# Designing a minibinder for the beta sliding clamp

The target is the beta sliding clamp from Bacillota.

Target sequence: MKLIIDQKELSKGINIVQKGVSSKTTLPILSGILLKAEDNVLTLTGTDLEIGIETSIECNVIEEGSIVVTSRIFGDIIRKLSDLPVNLEVDEKGNIHISCGPSNFNILGQPSEEYPQLEKIEDLNSFQIPKDLLKNMIRQTVFATAQDETRPILTGALLEITDGKATLVALDGYRLALKNISVDFSGDVKVVIPSKTLNEVNKILEDDDSDVKIICADNHIIFKVGNTIITSRLLEGQFLNYKDIIRNEYKSKVRVKTKYIQDSIERASLLAREGKNNLIKLDISDDKLIITSNSEIGNVHEEIPIQLDGNDMEIAFNSKYILDGIKVIDSEEIVMDLVSSVNPCIIKPLEDENYTYLILPVRLA

Starting binder sequence: MSPLEKLVNAYVNGETDGREFLQFVKYFMEKRQGFEVLESELEDEDFVHFITAIFFSFFVSYLEKAEELYEEWLEER

In silico complex, binder last:
């Protein structure tokens, strides 16, 4: 293998595929990046067997071939090189010669034959989502996935498509986030995508303006973004029926400016973090919402104006969990639907039925 | 007030030890949601809060269906 490649493009490609490389693996070859040079393209691959990331860079390929290189050292070397052409050459013994201007490195590679091949999936069940819509779906939901592996299906988000409507749902034991969008796709999809996969997709979308092509198969999903392909296994098992969880009934409906409630909860959270269970208390009356928190080091009292339809109410939340949902709402105002101090609260953007956040209260007594 | 509504009110108001209610919520989770609940998990306060919240959302929205399910549970136990 012998090639000449732009240092900035190579560094960018390494940063992308390193997201798929595991630092803790029982298969030593997976700590490396697969380099494959052919047809004037260098293809980089990183995988931990759950997620695979592949990206392609145009370059001058003098001699075709492939090699595996340790991800950390290769990435560190390339990032520290000057903005000059990088020469890569692999000898018969698997040594990798790297030259860039005055700099010369020689590092040991591994044969590529043992590197896992990523599953190729035929383009039979694909659709496209605009970059910005997918970024928002991920931003508004994936934070609500479970962190503990006790119930692995809840560590992912459910993607469901029916009648041209895509729904992404995430929940843990404390909250649920649900986002709908319209898609140009007539098929049906119901899959659970690992949150790690969606988080890596979202990072790549920040760096690329391309629309996202999604291909669903029986046990894998593929995201195509520009020259980058993300392949992920799907989680197996029955996801909860979120339609039984979402409700339309209320006894108290609060309308409030998003910035007002967000800023007040952020200030109250400073004291709640020093207290029990990150607790904040909301006292809801005709025209005001009082937010309080107490700890051994002090207390906080916030008042904000609201519009209330229905009963006065007292309810408590974990400040982190309520704030997580409000932070991702972009509307000027939100609506909070409540039934009692022990029932979940439903939060929606004002006049927007496409986002729903459900949060469990903390018991006051 | 229905027998289920009385049971729910007794639980919410702390008028019982909650054992009967949680066994019914377990039945609801397994029968309606297809979500297995272990007896040991009913000792975990956070897990109990999770499954009761799912049930409360269903109960508020689908009272008649919840009452039918409660009657089924009473017949099967």
């Amino acid at each position: 293998m012998k090639l000449i490649i732009d240092q900035k493009e190579l560094s960018k490609g390494i940063n992308i595929v390193q997201k798929g490389v595991s630092s803790k693996t029982t298969l030593p070859i997976l700590s490396g990046i697969l380099l494959k040079a052919e047809d004037n393209v260098l293809t980089l691959t990183g995988t931990d067997l759950e997620i695979g990331i592949e990206t392609s860079i145009e370059c001058n390929v003098i001699e075709e071939g492939s090699i595996v290189v340790t991800s950390r050292i290769f990435g560190d070397i390339i990032r520290k090189l000057s903005d000059l052409p990088v020469n890569l050459e692999v000898d018969e013994k698997g040594n990798i010669h790297i030259s860039c201007g005055p700099s010369n490195f020689n590092i040991l590679g591994q044969p590529s034959e043992e590197y896992p091949q990523l599953e190729k999936i035929e383009d039979l069940n694909s659709f496209q989502i605009p970059k910005d819509l997918l970024k928002n779906m991920i931003r508004q939901t994936v934070f609500a996935t479970a962190q503990d592996e006790t119930r692995p299906i809840l560590t992912g988000a459910l993607l469901e498509i029916t009648d041209g409507k895509a729904t992404l749902v995430a929940l843990d034991g404390y909250r649920l986030a649900l986002k709908n969008i319209s898609v140009d796709f007539s098929g049906d999809v119901k899959v659970v995508i690992p949150s790690k996969t969606l988080n890596e997709v979202n990072k790549i979308l920040e760096d690329d303006d391309s629309d996202v092509k999604i291909i669903c198969a029986d046990n894998h999903i593929i995201f195509k973004v520009g020259n980058t392909i993300i392949t992920s296994r799907l989680l197996e098992g029955q996801f909860l029926n979120y339609k039984d969880i979402i409700r339309n009934e209320y006894k108290s409906k609060v309308r409030v400016k998003t910035k007002y409630i967000q800023d007040s909860i952020e200030r109250a959270s400073l004291l709640a973090r020093e207290g029990k269970n990150n607790l904040i208390k909301l006292d809801i009356s005709d025209d005001k919402l009082i937010i309080t928190s107490n700890s051994e080091i002090g207390n906080v009292h916030e008042e904000i104006p609201i519009q209330l339809d229905g009963n006065d109410m007292e309810i408590a939340f974990n400040s982190k969990y309520i704030l997580d949902g409000i932070k991702v709402i972009d509307s000027e105002e939100i609506v909070m639907d409540l039934v009692s101090s022990v029932n979940p609260c439903i939060i929606k953007p004002l006049e927007d039925e496409n986002y729903t956040y459900l949060i469990l209260p903390v018991r006051l007594a | 007030m229905s027998p289920l509504e009385k049971l729910v009110n007794a639980y919410v108001n702390g008028e019982t030890d909650g054992r009967e209610f949680l066994q019914f919520v377990k039945y609801f989770m397994e029968k309606r949601q297809g979500f297995e609940v272990l007896e040991s998990e009913l000792e975990d306060e956070d897990f109990v809060h999770f499954i009761t919240a799912i049930f409360f959302s269903f109960f508020v929205s689908y009272l008649e269906k919840a009452e039918e399910l409660y009657e089924e549970w009473l017949e099967e136990r």

All structures and binding effects here are model predictions, and experiments might show something different.

## Variant 1: Val12Ala+Phe56Trp

Problem: The binder's Val12 rests against the target's Val342, while its Phe56 grazes the target's Val342, Asn343 and Pro344. What happens when the first shrinks and the second grows?

Solution: The variant is expected to be a weaker binder than the starting design, which remains the running best. No reliable bound structure emerges, so neither mutation can be singled out.

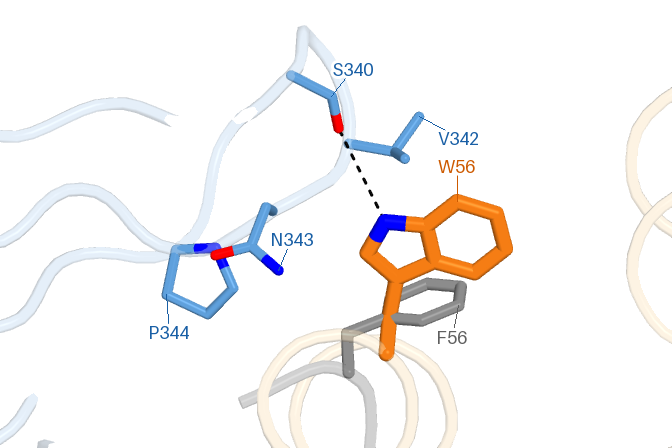
Phe56Trp near the target's Val342, Asn343 and Pro344, with the old side chain gray, the new one orange and target residues blue. These views use one predicted model apiece and draw its polar contacts as dashes; the text counts only contacts that most of the models share.

## Variant 2: Ala53Gly

Problem: Ala53, in the binder's fourth helix, lies against the target's Pro344 and Leu360. What does removing its methyl group do?

Solution: A much stronger binder is expected, and Ala53Gly joins the running best. Gly53 only brushes those residues. Glycine usually destabilizes a helix, but here it may let the helix settle into a tight space.

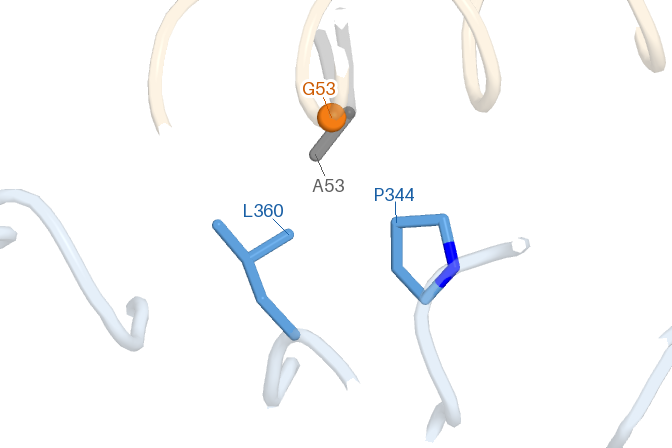
Ala53Gly beside the target's Pro344 and Leu360.

## Variant 3: Phe47Tyr

Problem: In the same helix, Phe47 leans on the target's Arg151. How does an added hydroxyl affect binding?

Solution: This variant is expected to bind much more weakly and is dropped. Tyr47 keeps the contact and adds a hydrogen bond to Arg151, so the contacts do not explain the loss.

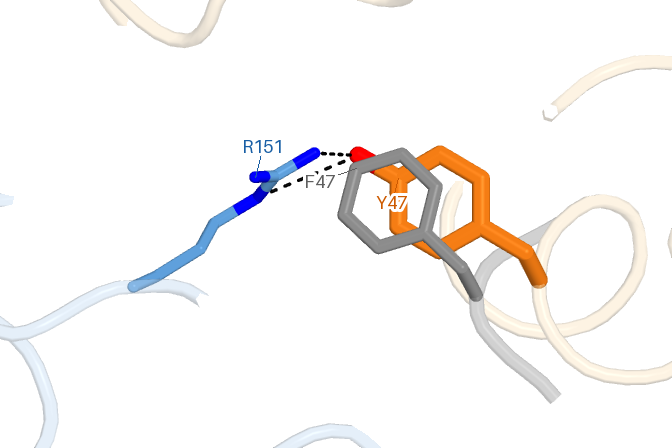
Phe47Tyr beside the target's Arg151.

## Variant 4: Arg32His

Problem: Arg32, in the binder's second helix, lies against the target's Asp244 and forms a salt bridge with it. How does histidine compare?

Solution: The prediction is a weaker binder, so Arg32 stays. His32 offers Asp244 only a hydrogen bond. Shorter and mostly uncharged, it probably suits this acidic partner less well.

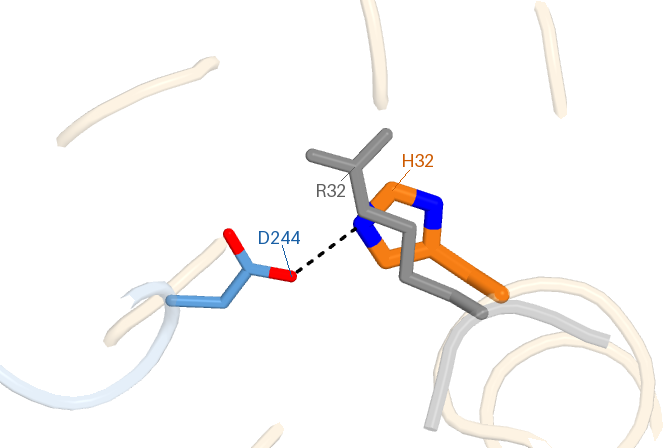
Arg32His beside the target's Asp244.

## Variant 5: His49Asn

Problem: His49, in the binder's fourth helix, touches the target's Leu360 and hydrogen-bonds to the backbone of its Pro361. What follows from swapping the ring for an amide?

Solution: Expected to be a much stronger binder, this variant becomes the running best. Asn49 keeps the hydrogen bond, and the binder's Phe50 takes over the contact with Leu360. The smaller residue may make room for a better hydrophobic pairing.

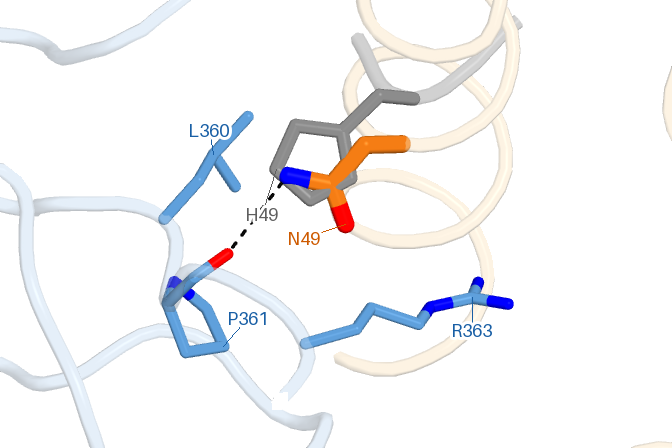
His49Asn near the target's Leu360, Pro361 and Arg363.

## Variant 6: Gly53Ala

Problem: The binder's Gly53 only skims the target's Pro344 and Leu360. With Asn49 in place, what does restoring alanine do?

Solution: Binding is expected to weaken, and Gly53 is kept. Ala53 presses on both residues again, while the binder's Ser57 loses contact with Pro344. The methyl group may act as a wedge.

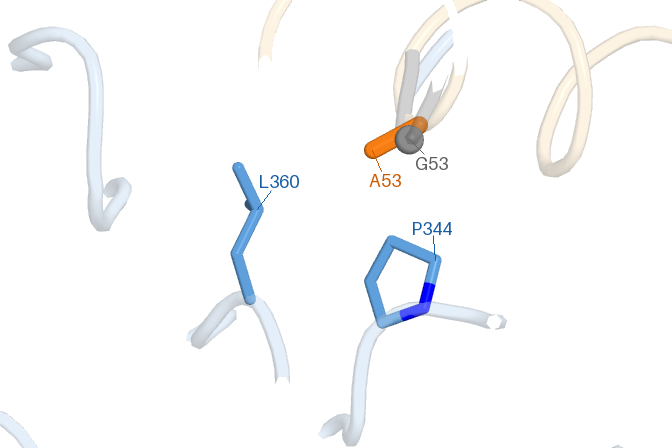
Gly53Ala beside the target's Pro344 and Leu360.

## Variant 7: Ile54Leu

Problem: Ile54, in the binder's fourth helix, nestles against the target's Ile245. Does moving the side chain's branch point matter?

Solution: A much weaker binder is expected, leaving the running best unchanged. Leu54 touches the target's Leu240 as well as Ile245. Elsewhere, the binder's Phe35 and Phe50 reach the target's Leu154 and Asp172 respectively, while its Val60 leaves the target's Glu249. The helix may shift, though these contacts do not clearly explain the loss.

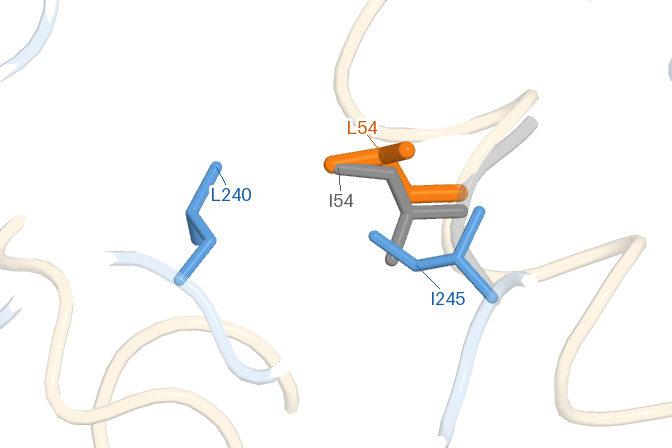
Ile54Leu beside the target's Leu240 and Ile245.

## Variant 8: Val60Leu

Problem: Late in the binder's fourth helix, Val60 meets the target's Arg247, Glu249 and Val339. What does a longer side chain do?

Solution: The variant is expected to be a much weaker binder, so valine stays. Leu60 retains only Val339. The binder's Val12 and Phe56 also leave the target's Val342, and its Ser57 leaves Pro344, suggesting that the extra bulk pries this region away.

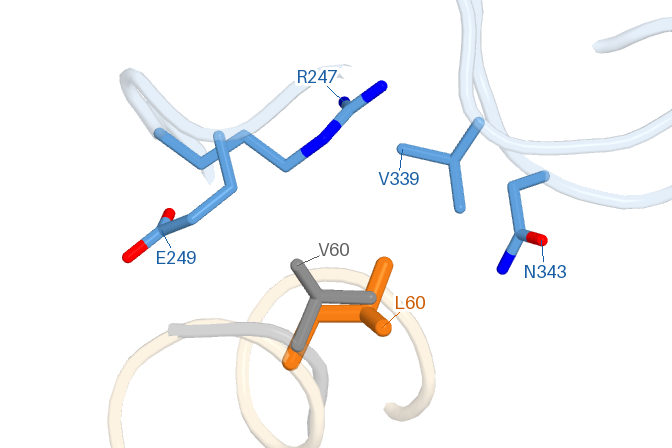
Val60Leu near the target's Arg247, Glu249 and Val339.

## Variant 9: Ile54Leu+Phe56Tyr

Problem: The binder's Ile54 contacts the target's Ile245, and its Phe56 now rests on the target's Val342. How do these mutations fare together?

Solution: Predicted binding is about the same, and neither is adopted. Leu54 again adds the target's Leu240, while Tyr56 reaches the target's Asn343 as well as Val342. Since Ile54Leu alone is costly, tyrosine appears to compensate, perhaps because its polar tip suits the asparagine.

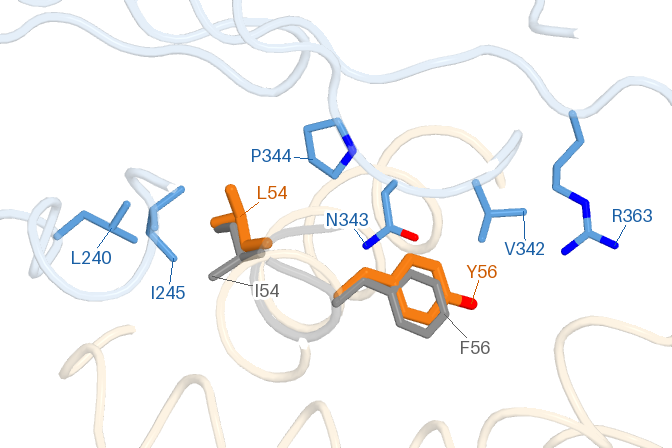
Ile54Leu+Phe56Tyr near the target's Leu240, Ile245, Val342 and Asn343.

## Variant 10: Tyr11Phe+Phe47Tyr

Problem: Tyr11, in the binder's first helix, grazes the target's Arg363, and Phe47 lies on the target's Arg151. What if the binder's rings trade a hydroxyl?

Solution: This pair is expected to give a weaker binder and is set aside. Phe11 still only grazes Arg363, and Tyr47 again adds a hydrogen bond to Arg151. The earlier result casts suspicion on Tyr47, but Tyr11Phe is not tested alone.

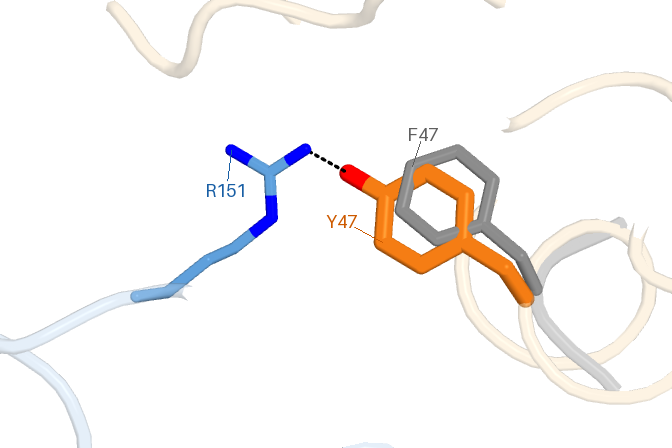
Phe47Tyr beside the target's Arg151.

## Variant 11: Phe58Leu

Problem: Phe58, in the binder's fourth helix, sits against the target's Asp244. How does a branched aliphatic side chain compare?

Solution: Much weaker binding is expected, so Phe58 remains. Leu58 touches the target's Asp244 and Ile245, but the binder's Gln33 loses its hydrogen bond to Asp244, its Ser57 no longer rests on Ile245, and its Val12 leaves the target's Val342. The ring may help position neighboring contacts.

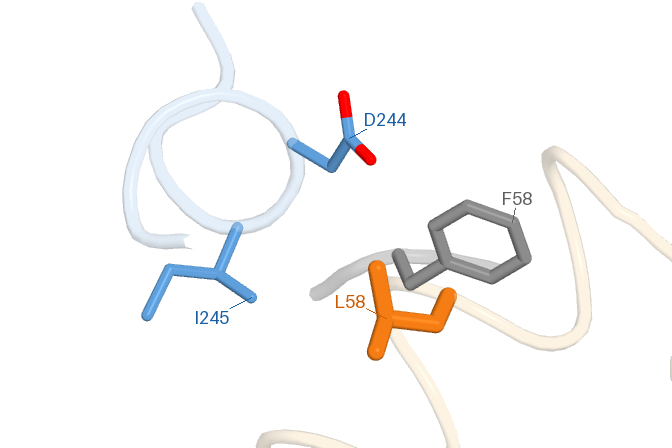
Phe58Leu beside the target's Asp244 and Ile245.

## Variant 12: Phe56Tyr+Ser61Asp

Problem: The binder's Phe56 touches the target's Val342, and its Ser61 hydrogen-bonds to the target's Glu249. What comes of adding a hydroxyl to one and a negative charge to the other?

Solution: The variant is expected to be about as strong a binder as the running best, which stands. Tyr56 again reaches the target's Asn343. Asp61 touches the target's Arg247 and Asn248 and hydrogen-bonds to the backbone of Asn248 and Glu249. Repulsion from the nearby Glu249 side chain may cancel these gains.

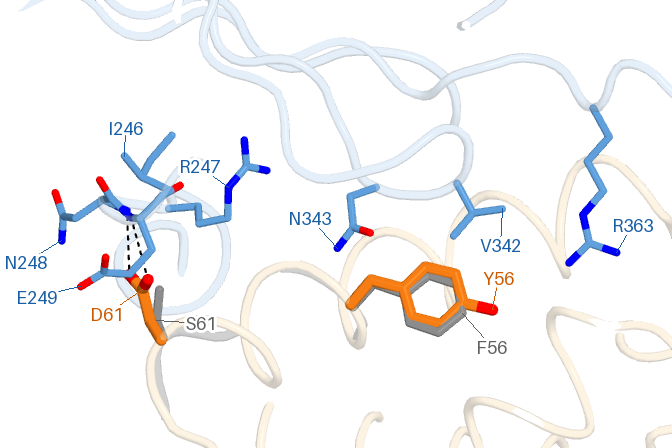
Phe56Tyr+Ser61Asp near the target's Arg247, Asn248, Glu249, Val342 and Asn343.

## Variant 13: Phe58Asp

Problem: The binder's Phe58 lies against the target's Asp244. What does a short, acidic side chain do here?

Solution: The expectation is a much weaker binder, and the mutation is discarded. No dependable bound structure is predicted. Losing the ring and bringing like charges together are both plausible causes.

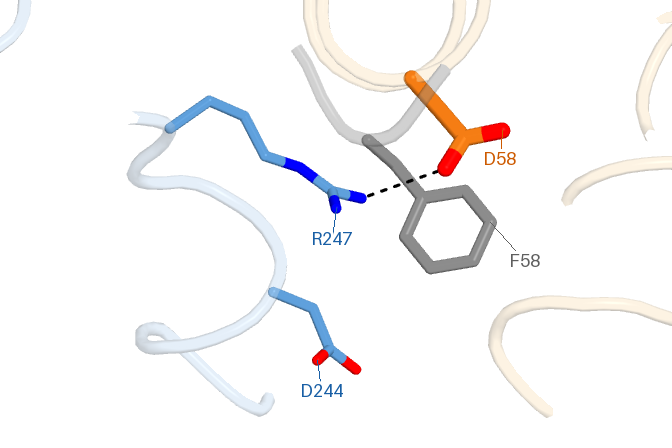
Phe58Asp near the target's Asp244 and Arg247.

## Variant 14: Phe56Tyr+Leu63Lys

Problem: The binder's Phe56 rests on the target's Val342, while Leu63, in its fifth helix, has no lasting contact with the target. How does this combination fare?

Solution: It is expected to be a stronger binder, and both mutations enter the running best. Tyr56 adds the target's Asn343, while Lys63 likewise makes no stable contact. Tyrosine may help directly and lysine may improve the binder's exposed surface, but this variant cannot separate their effects.

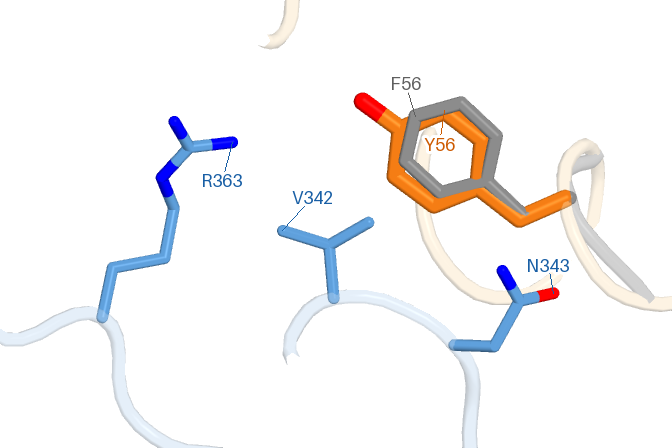
Phe56Tyr near the target's Val342, Asn343 and Arg363.

## Variant 15: Phe58Met

Problem: In the updated running best, Phe58 still contacts the target's Asp244. What happens with flexible methionine?

Solution: A weaker binder is predicted, so phenylalanine stays. Met58 touches the target's Asp244 and Ile245. The binder's Tyr56 gains a backbone hydrogen bond to the target's Asn343, but its Asp46 loses contact with the target's Tyr174, hydrogen bond included. Methionine may hold the helix in place less well than a rigid ring.

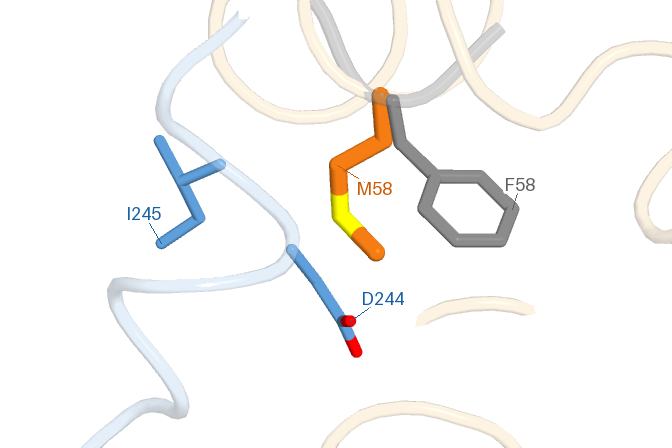
Phe58Met beside the target's Asp244 and Ile245.

## Variant 16: Phe58Ala

Problem: What if the binder's Phe58, lying on the target's Asp244, is trimmed to a methyl group?

Solution: This is expected to be a weaker binder and is not kept. Ala58 hardly reaches Asp244. The binder's Tyr62 now touches that residue and its Ser57 leans on the target's Ile245, apparently without making up for the ring. Every replacement tried here falls short, suggesting that the aromatic shape matters.

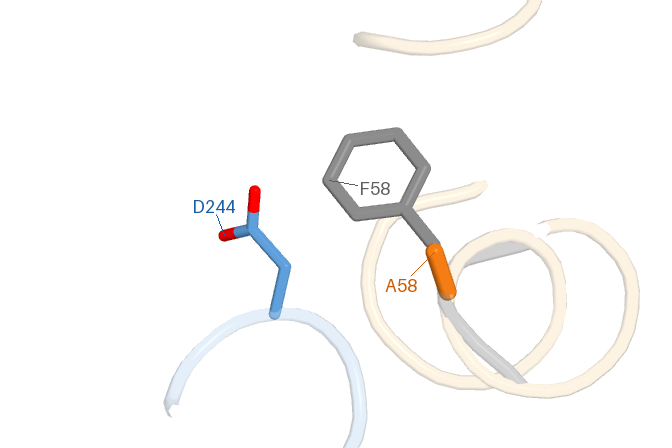
Phe58Ala beside the target's Asp244.

## The final design

The overall best is variant 14, carrying His49Asn+Ala53Gly+Phe56Tyr+Leu63Lys. It is expected to be a much stronger binder than the starting design, and its interface is predicted with confidence.

Final sequence: MSPLEKLVNAYVNGETDGREFLQFVKYFMEKRQGFEVLESELEDEDFVNFITGIFYSFFVSYKEKAEELYEEWLEER

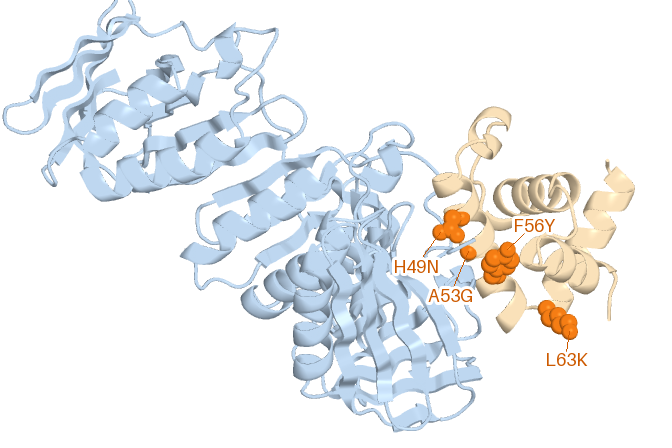
The final complex, with the target pale blue, the binder pale orange and side chains that differ from the start as orange spheres.

## What this target wants

The predictions favor a closely fitted fourth helix. Near the target's Pro344, Leu360 and Pro361, they favor small binder residues: Gly53 for clearance and Asn49 for a hydrogen bond to the target's backbone. The binder's Phe50 then covers the target's Leu171, Gly173 and Leu360.

They also favor branched hydrophobic binder residues, Ile54 against the target's Ile245 and Val60 against its Val339, Arg247 and Glu249. Phenylalanine is preferred at binder position 47, facing Arg151, and at 58, facing Asp244, which also pairs with the binder's positively charged Arg32. Tyr56 looks useful beside the target's Val342 and Asn343, though it is only tested in combinations. The binder's Gln33, Glu41, Asp46 and Ser57 supply further polar contacts but are never varied.

The predictions argue against added bulk at binder positions 53 and 60, tyrosine at 47, histidine at 32, leucine alone at 54, and replacing the ring at 58, especially with leucine or aspartate. Overall, they favor a good fit over simply adding contacts.